Target, a glycosyl hydrolase from Actinomycetota (possibly a single domain of it): MLAASPTSGTVLATTSAGLLMSQDEGTTWTSLAPPEVAVLAAWADEETIVTSSAAGRLATSSDAGQTWTLHPKSIGPAEALWAGRTSDGQLEIIASVNGRVISTTDAGRTTQTLVQ

Starting design, a 68-residue minibinder: RLPDDVEEVEVHELGDRVLIEFKDKDGIIAMFLVEADDPESARSGSHKSKRPLEDVERAAREIVEELR

Predicted structure:
Amino acid sequence: MLAASPTSGTVLATTSAGLLMSQDEGTTWTSLAPPEVAVLAAWADEETIVTSSAAGRLATSSDAGQTWTLHPKSIGPAEALWAGRTSDGQLEIIASVNGRVISTTDAGRTTQTLVQ
Amino acid sequence: RLPDDVEEVEVHELGDRVLIEFKDKDGIIAMFLVEADDPESARSGSHKSKRPLEDVERAAREIVEELR
């Protein structure tokens, strides 16, 4: 799975070798170390990354993957992940989980179903 | 107007935004959130590495333009 930064050539890849980041449009890659193995990743902005593990726990970084916060409440196993900002600047995460689309603005502590 | 390997597109109008999911036979290829009045606001989340993002992004913009 890939996630391209909206404003740069920075790309994330979730691979069997872990979460990789390229800052040169895929020419060279470095490893990031999220707190759990990431199966999905998305950029919310130039510095903010959201990952989801197979167990459905979210991790966030506000420094482009240098440090991470693990959010322990699972949202369930996601098949797709989107991240962005609300108009008031909150981190918005949208995921497709078990045939439903959910959103959260508190990193999975509470969720709202957008599509049943 | 859809890329060749896309088998299904789900379009969900969520007030002032449109959520679009492109799917192949194996599942979700890409998820886009687009401002309903600004097709150029289309932005992807996670997506499969097998597909140029530009093709599905263009399809997402065209879908929102048709809804206007």

The site lay mostly on the target's strands. Binder residues from His12 to Leu33 covered target Glu79, Ala80, Trp82, Glu92, Ile94, Ser96, Val101, Leu114 and Val115. The binder's fourth strand ran beside target Leu81 to Ala83, and the following loop reached target Leu2.

Nothing was assayed; all structures and effects on binding are a model's predictions. Each round made substitutions in the template, the best binder design up to that point.

## Round 1: Ser49

The predicted effect of Ser49 to Ala on binding was neutral. Both side chains rested against target Leu2 from the binder's loop, suggesting that the hydroxyl added little. The template was unchanged.

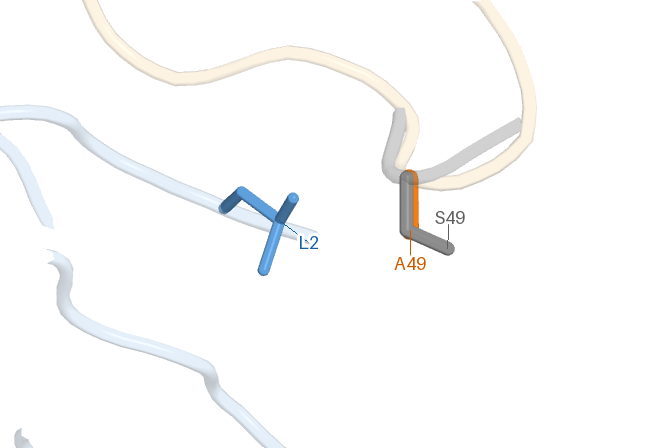
Ser49 to Ala beside target Leu2, with the old side chain gray, the new one orange and target residues blue. Here and below, any dashes link polar atoms that lie close in one sampled model; the discussion ignores those that don't recur across predictions.

## Round 2: Ile28 and Arg43

Ile28 to Leu with Arg43 to Asn likely made a looser binder, and neither was kept. On the third strand, Leu28 touched target Ala80 but no longer Glu79. On the fourth, Asn43 stayed against target Pro6 but lost arginine's contact with Trp82 and its hydrogen bonds to the Trp43 and Ala83 backbone. Asparagine was probably too short, though either substitution could have contributed.

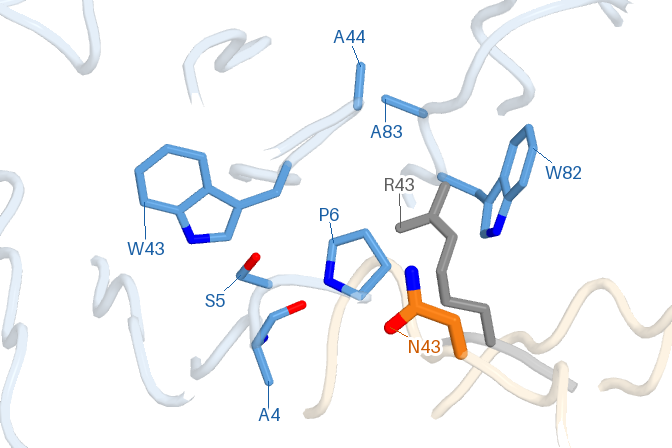
Arg43 to Asn near target Pro6, Trp43, Trp82 and Ala83.

## Round 3: Met31 and His47

After Met31 to Lys and His47 to Glu, the binder was predicted to hold far more loosely, and both were dropped. Met31 had lain across target Ala80, Trp82 and Ser96. Lysine gained a salt bridge to target Glu79 and a hydrogen bond to Ser96, but left Ala80. Glu47 lost histidine's backbone pairing with target Leu2, and the pose shifted. New charges may have suited these largely nonpolar surfaces poorly.

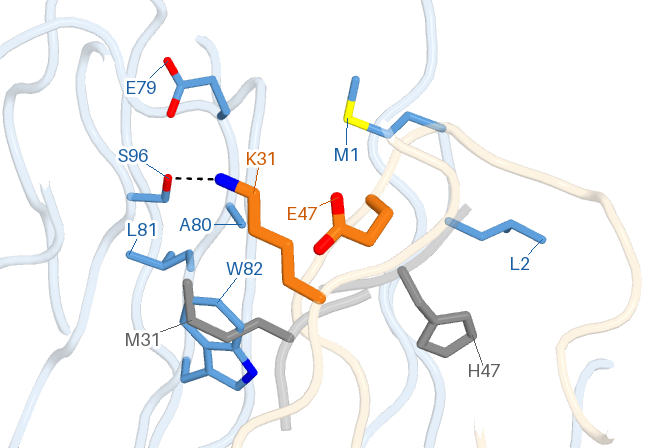
Met31 to Lys and His47 to Glu with target Leu2, Glu79, Ala80, Trp82 and Ser96.

## Round 4: Leu14 and Ser46

The model indicated that Leu14 to Lys with Ser46 to Val weakened the interface, so the template stood. Lys14, on the first strand, still touched target Leu114, but brought a charge to a nonpolar contact. Val46 kept the backbone pairing with target Leu81 and reached Met1 and Ala80, yet lacked the hydroxyl that had bonded to Leu81's backbone. Either cost was plausible.

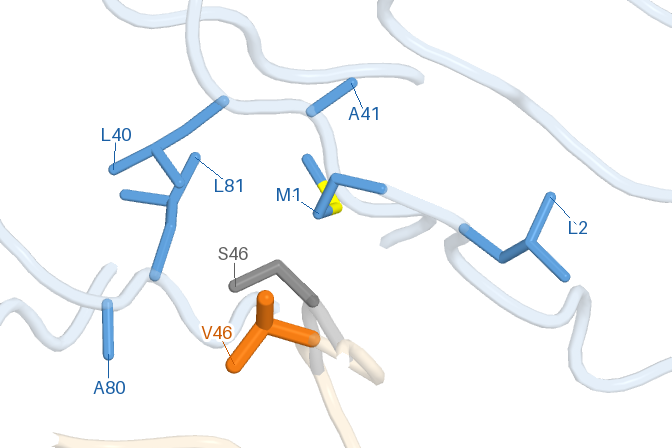
Ser46 to Val among target Met1, Ala80 and Leu81.

## Round 5: His12

His12 to Val raised the predicted affinity and was carried into the template. Both residues met target Val115 from the first strand, and valine's nonpolar, strand-favoring side chain may have fitted better. Elsewhere, binder Ser46 reached target Met1 and binder Lys48 bonded to the backbone of target Glu79, so the gain may have been indirect.

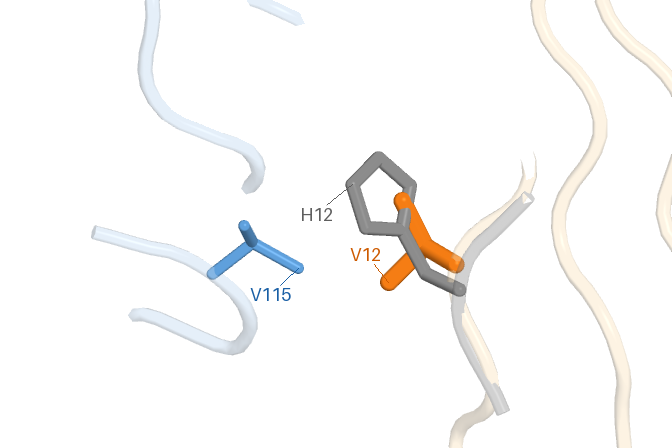
His12 to Val against target Val115.

## Round 6: Arg43

The computed effect of Arg43 to Phe on binding was strongly negative, and arginine stayed. The ring lay against target Pro6 and Trp82, and the backbone bond to Trp82 survived, but the hydrogen bonds to the target's Trp43 and Ala83 backbone vanished. Together with round 2, this suggested a need for both length and hydrogen-bond donors.

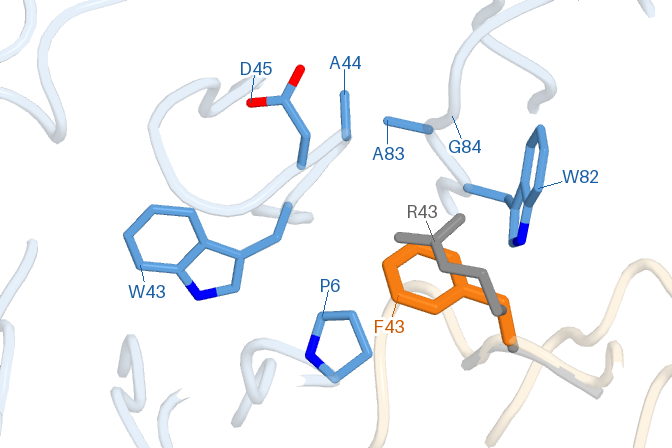
Arg43 to Phe near target Pro6, Trp43, Trp82 and Ala83.

## Round 7: Gly45

Gly45 to Ala was expected to loosen binding and was not retained. Glycine had only grazed the target. The added methyl met target Trp82, while binder Arg43 and Ser46 lost their backbone bonds to target Trp82 and Leu81. Even a small side chain apparently pushed the fourth strand away from its partner.

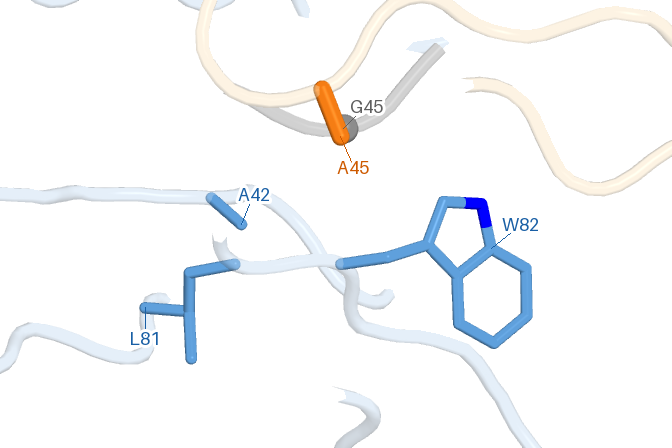
Gly45 to Ala beside target Ala42, Leu81 and Trp82.

## Round 8: Ile28 and Glu35

With Ile28 to Leu and Glu35 to Asp, the modelled binder held on more loosely, so both were discarded. Leu28 still touched target Glu79 and Ala80, but the backbone bonds to Glu79 from binder positions 28 and 48 disappeared. Position 35 had no lasting target contact either way. Isoleucine's branching may have steadied the strand, although leucine was never tried alone.

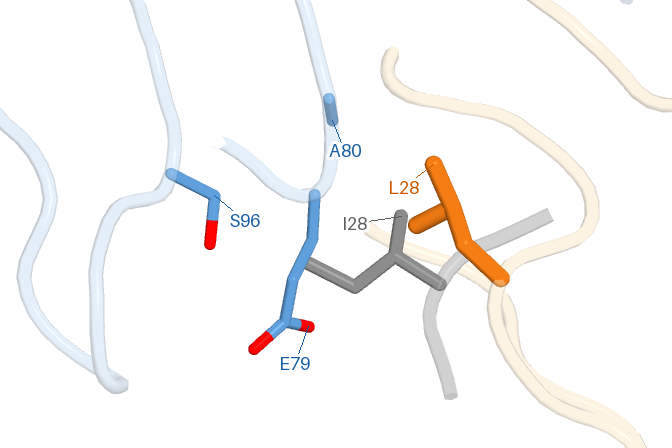
Ile28 to Leu near target Glu79, Ala80 and Ser96.

## Round 9: Arg17

The model said that Arg17 to Tyr greatly weakened the interface, and the template remained. Arginine, on the second strand, had formed a salt bridge with target Glu92, which neutral tyrosine could not replace. The variant could not be placed reliably on the target, so the lost charge pair was only a likely explanation.

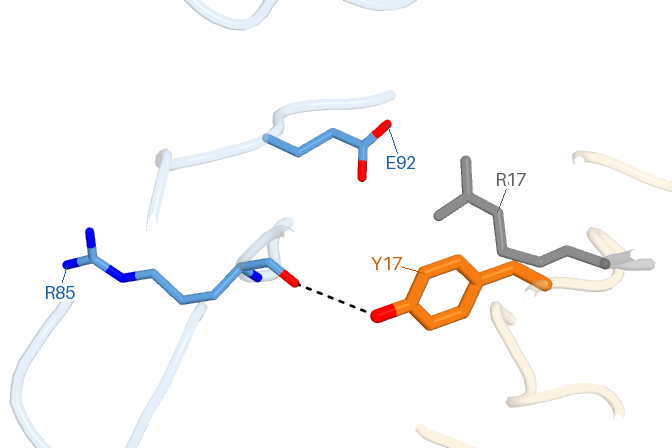
Arg17 to Tyr near target Arg85 and Glu92.

## Round 10: Val12 and Glu13

Val12 to His with Glu13 to Arg raised the computed affinity, giving a new template. His12 touched target Val115 as valine had, and position 13 made no persistent target contact before or after. This design differed from the start only by Arg13, which therefore accounted for its advantage over the start, though the contacts did not show why.

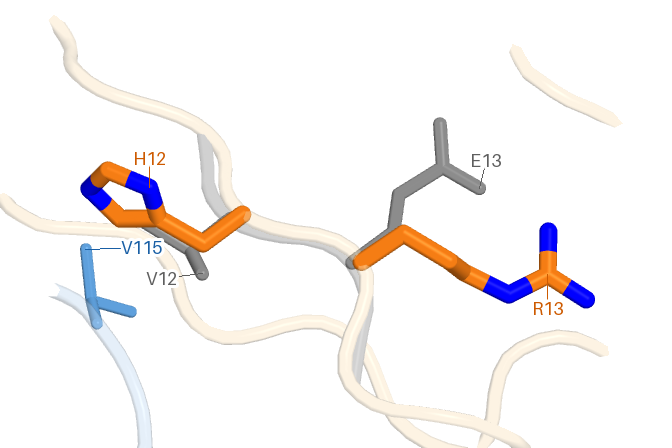
Val12 to His and Glu13 to Arg, with target Val115.

## Round 11: His47 and Val56

The predicted effect of His47 to Phe with Val56 to Phe was positive, and both joined the template. His47 had only brushed target Leu2. Phe47 lay against target Ala4 and paired its backbone with Ala3 and Ala4, plausibly securing the loop. Position 56, in the helix, stayed clear of the target but might have altered the binder's own packing. Neither substitution was isolated.

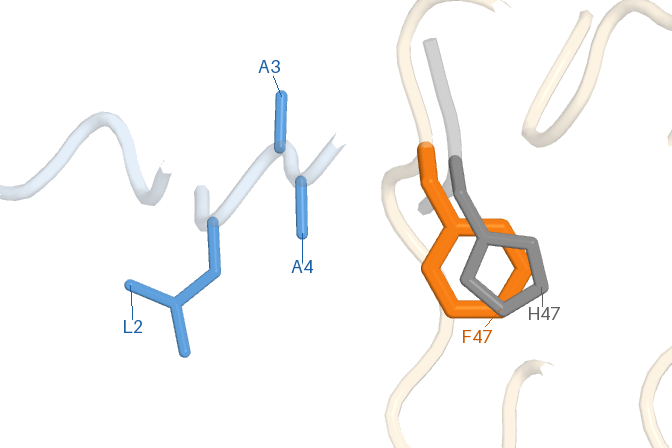
His47 to Phe beside target Leu2, Ala3 and Ala4.

## Round 12: Ser44 and Phe47

Ser44 to Leu with Phe47 to Val likely made a much looser binder, and neither was adopted. Leu44, on the fourth strand, lost serine's backbone bond to target Ser5 and made only glancing contacts. Val47 kept the backbone pairing with target Ala4, but lost the Ala3 pairing and the side-chain contact with Ala4. Both may have loosened the grip on the target's N-terminal stretch.

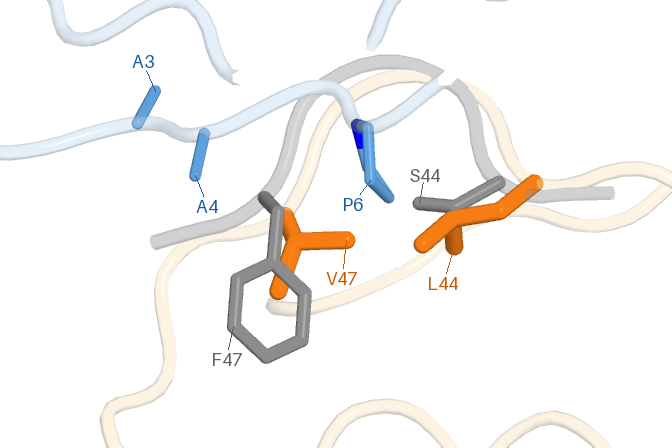
Phe47 to Val and Ser44 to Leu near target Ala3, Ala4 and Pro6.

## Round 13: Met31 and Phe47

After Met31 to Leu and Phe47 to Trp, the predicted hold was far looser, so the template stayed. Leu31 retained target Ala80 and Trp82 but gave up Leu81, Ile94 and Ser96, perhaps for lack of methionine's flexible reach. Trp47 touched target Ala4 without the backbone pairing to Ala3 and Ala4. The blame could not be divided.

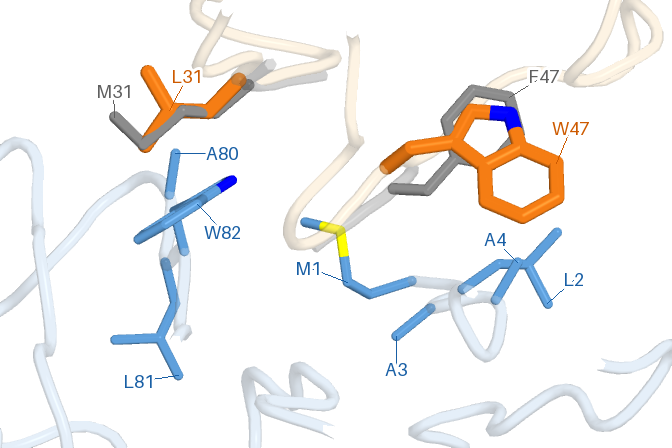
Met31 to Leu and Phe47 to Trp with target Ala3, Ala4, Ala80, Leu81 and Trp82.

## Round 14: Leu33

According to the model, Leu33 to Met left the interface about as strong, and leucine was kept. Methionine, on the third strand, lost target Ile94 but still met Trp82. Nonpolar cover for that ring was apparently enough.

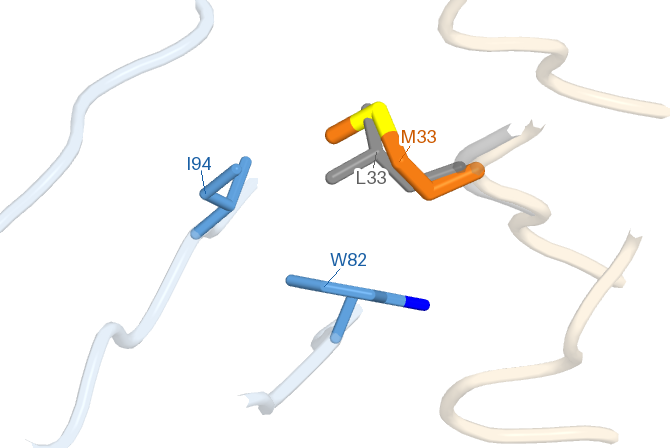
Leu33 to Met beside target Trp82 and Ile94.

## Round 15: Asp26 and Phe47

Asp26 to Ser with Phe47 to His neither raised nor lowered the predicted affinity appreciably, and the template was retained. Loop position 26 only skimmed target Glu79 in either form. His47 paired its backbone with target Leu2 instead of Ala3 and Ala4. Unless Ser26 offset a loss, either pairing could serve, which cautioned against crediting round 11 to Phe47 alone.

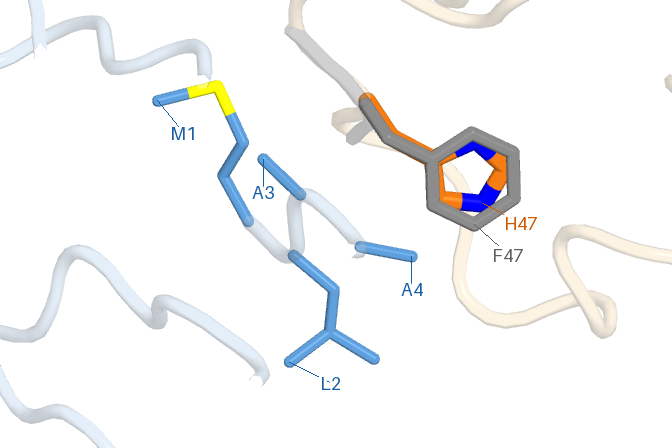
Phe47 to His along target Met1 to Ala4.

## Round 16: Gly45 and Leu53

The modelled effect of Gly45 to Arg with Leu53 to Ala was strongly negative, and both were rejected. Arg45 lost glycine's backbone bond to target Ser5, touched Trp82 and bonded to the backbone of Trp43, Ala44 and Ala83. Binder Arg43 lost its own bond to target Trp43, suggesting competition between the arginines. Shortening helix residue Leu53 also removed its contact with target Pro6.

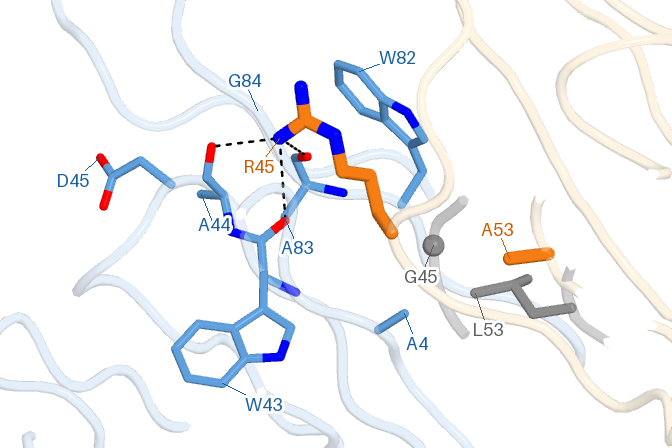
Gly45 to Arg and Leu53 to Ala, with target Trp43, Ala44, Trp82 and Ala83.

## The final design

The best design came from round 11 and carried Glu13 to Arg, His47 to Phe and Val56 to Phe. It was predicted to bind far better than the start, with a confidently modelled interface.

Final sequence: RLPDDVEEVEVHRLGDRVLIEFKDKDGIIAMFLVEADDPESARSGSFKSKRPLEDFERAAREIVEELR

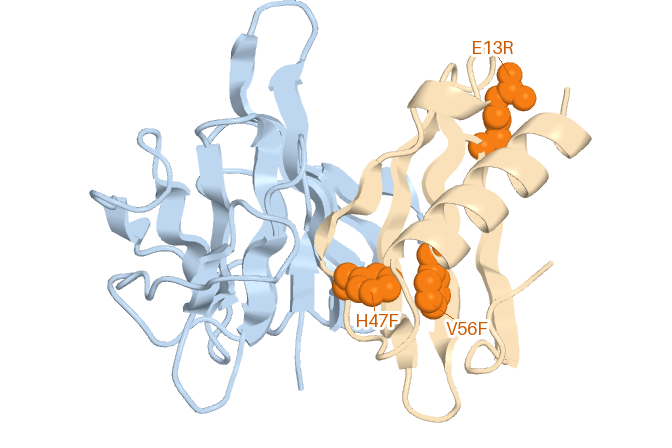
The final complex, with the target pale blue, the binder pale orange and side chains that differ from the start as orange spheres.

The predictions favored a binder whose fourth strand fitted closely against the target backbone. The clearest preferences were Arg43 donating hydrogen bonds to target Trp43 and Ala83, glycine at 45, and Arg17 opposite target Glu92. Replacing any of these alone lowered predicted binding.

Paired substitutions gave softer support for small, polar Ser44 and Ser46, and for nonpolar Leu14, Ile28, Met31 and Leu53 against target Leu114, Ala80, Trp82 and Pro6, respectively. Position 47 did best with Phe or His pairing with the target's N-terminal backbone. Leu or Met served at 33, and Ser or Ala at 49. Arg13 helped without a steady contact, while Phe56's share remained unresolved.

The predictions argued against added bulk on the fourth strand, new charges on nonpolar patches, and trading hydrogen bonds to the target backbone for extra side-chain contact.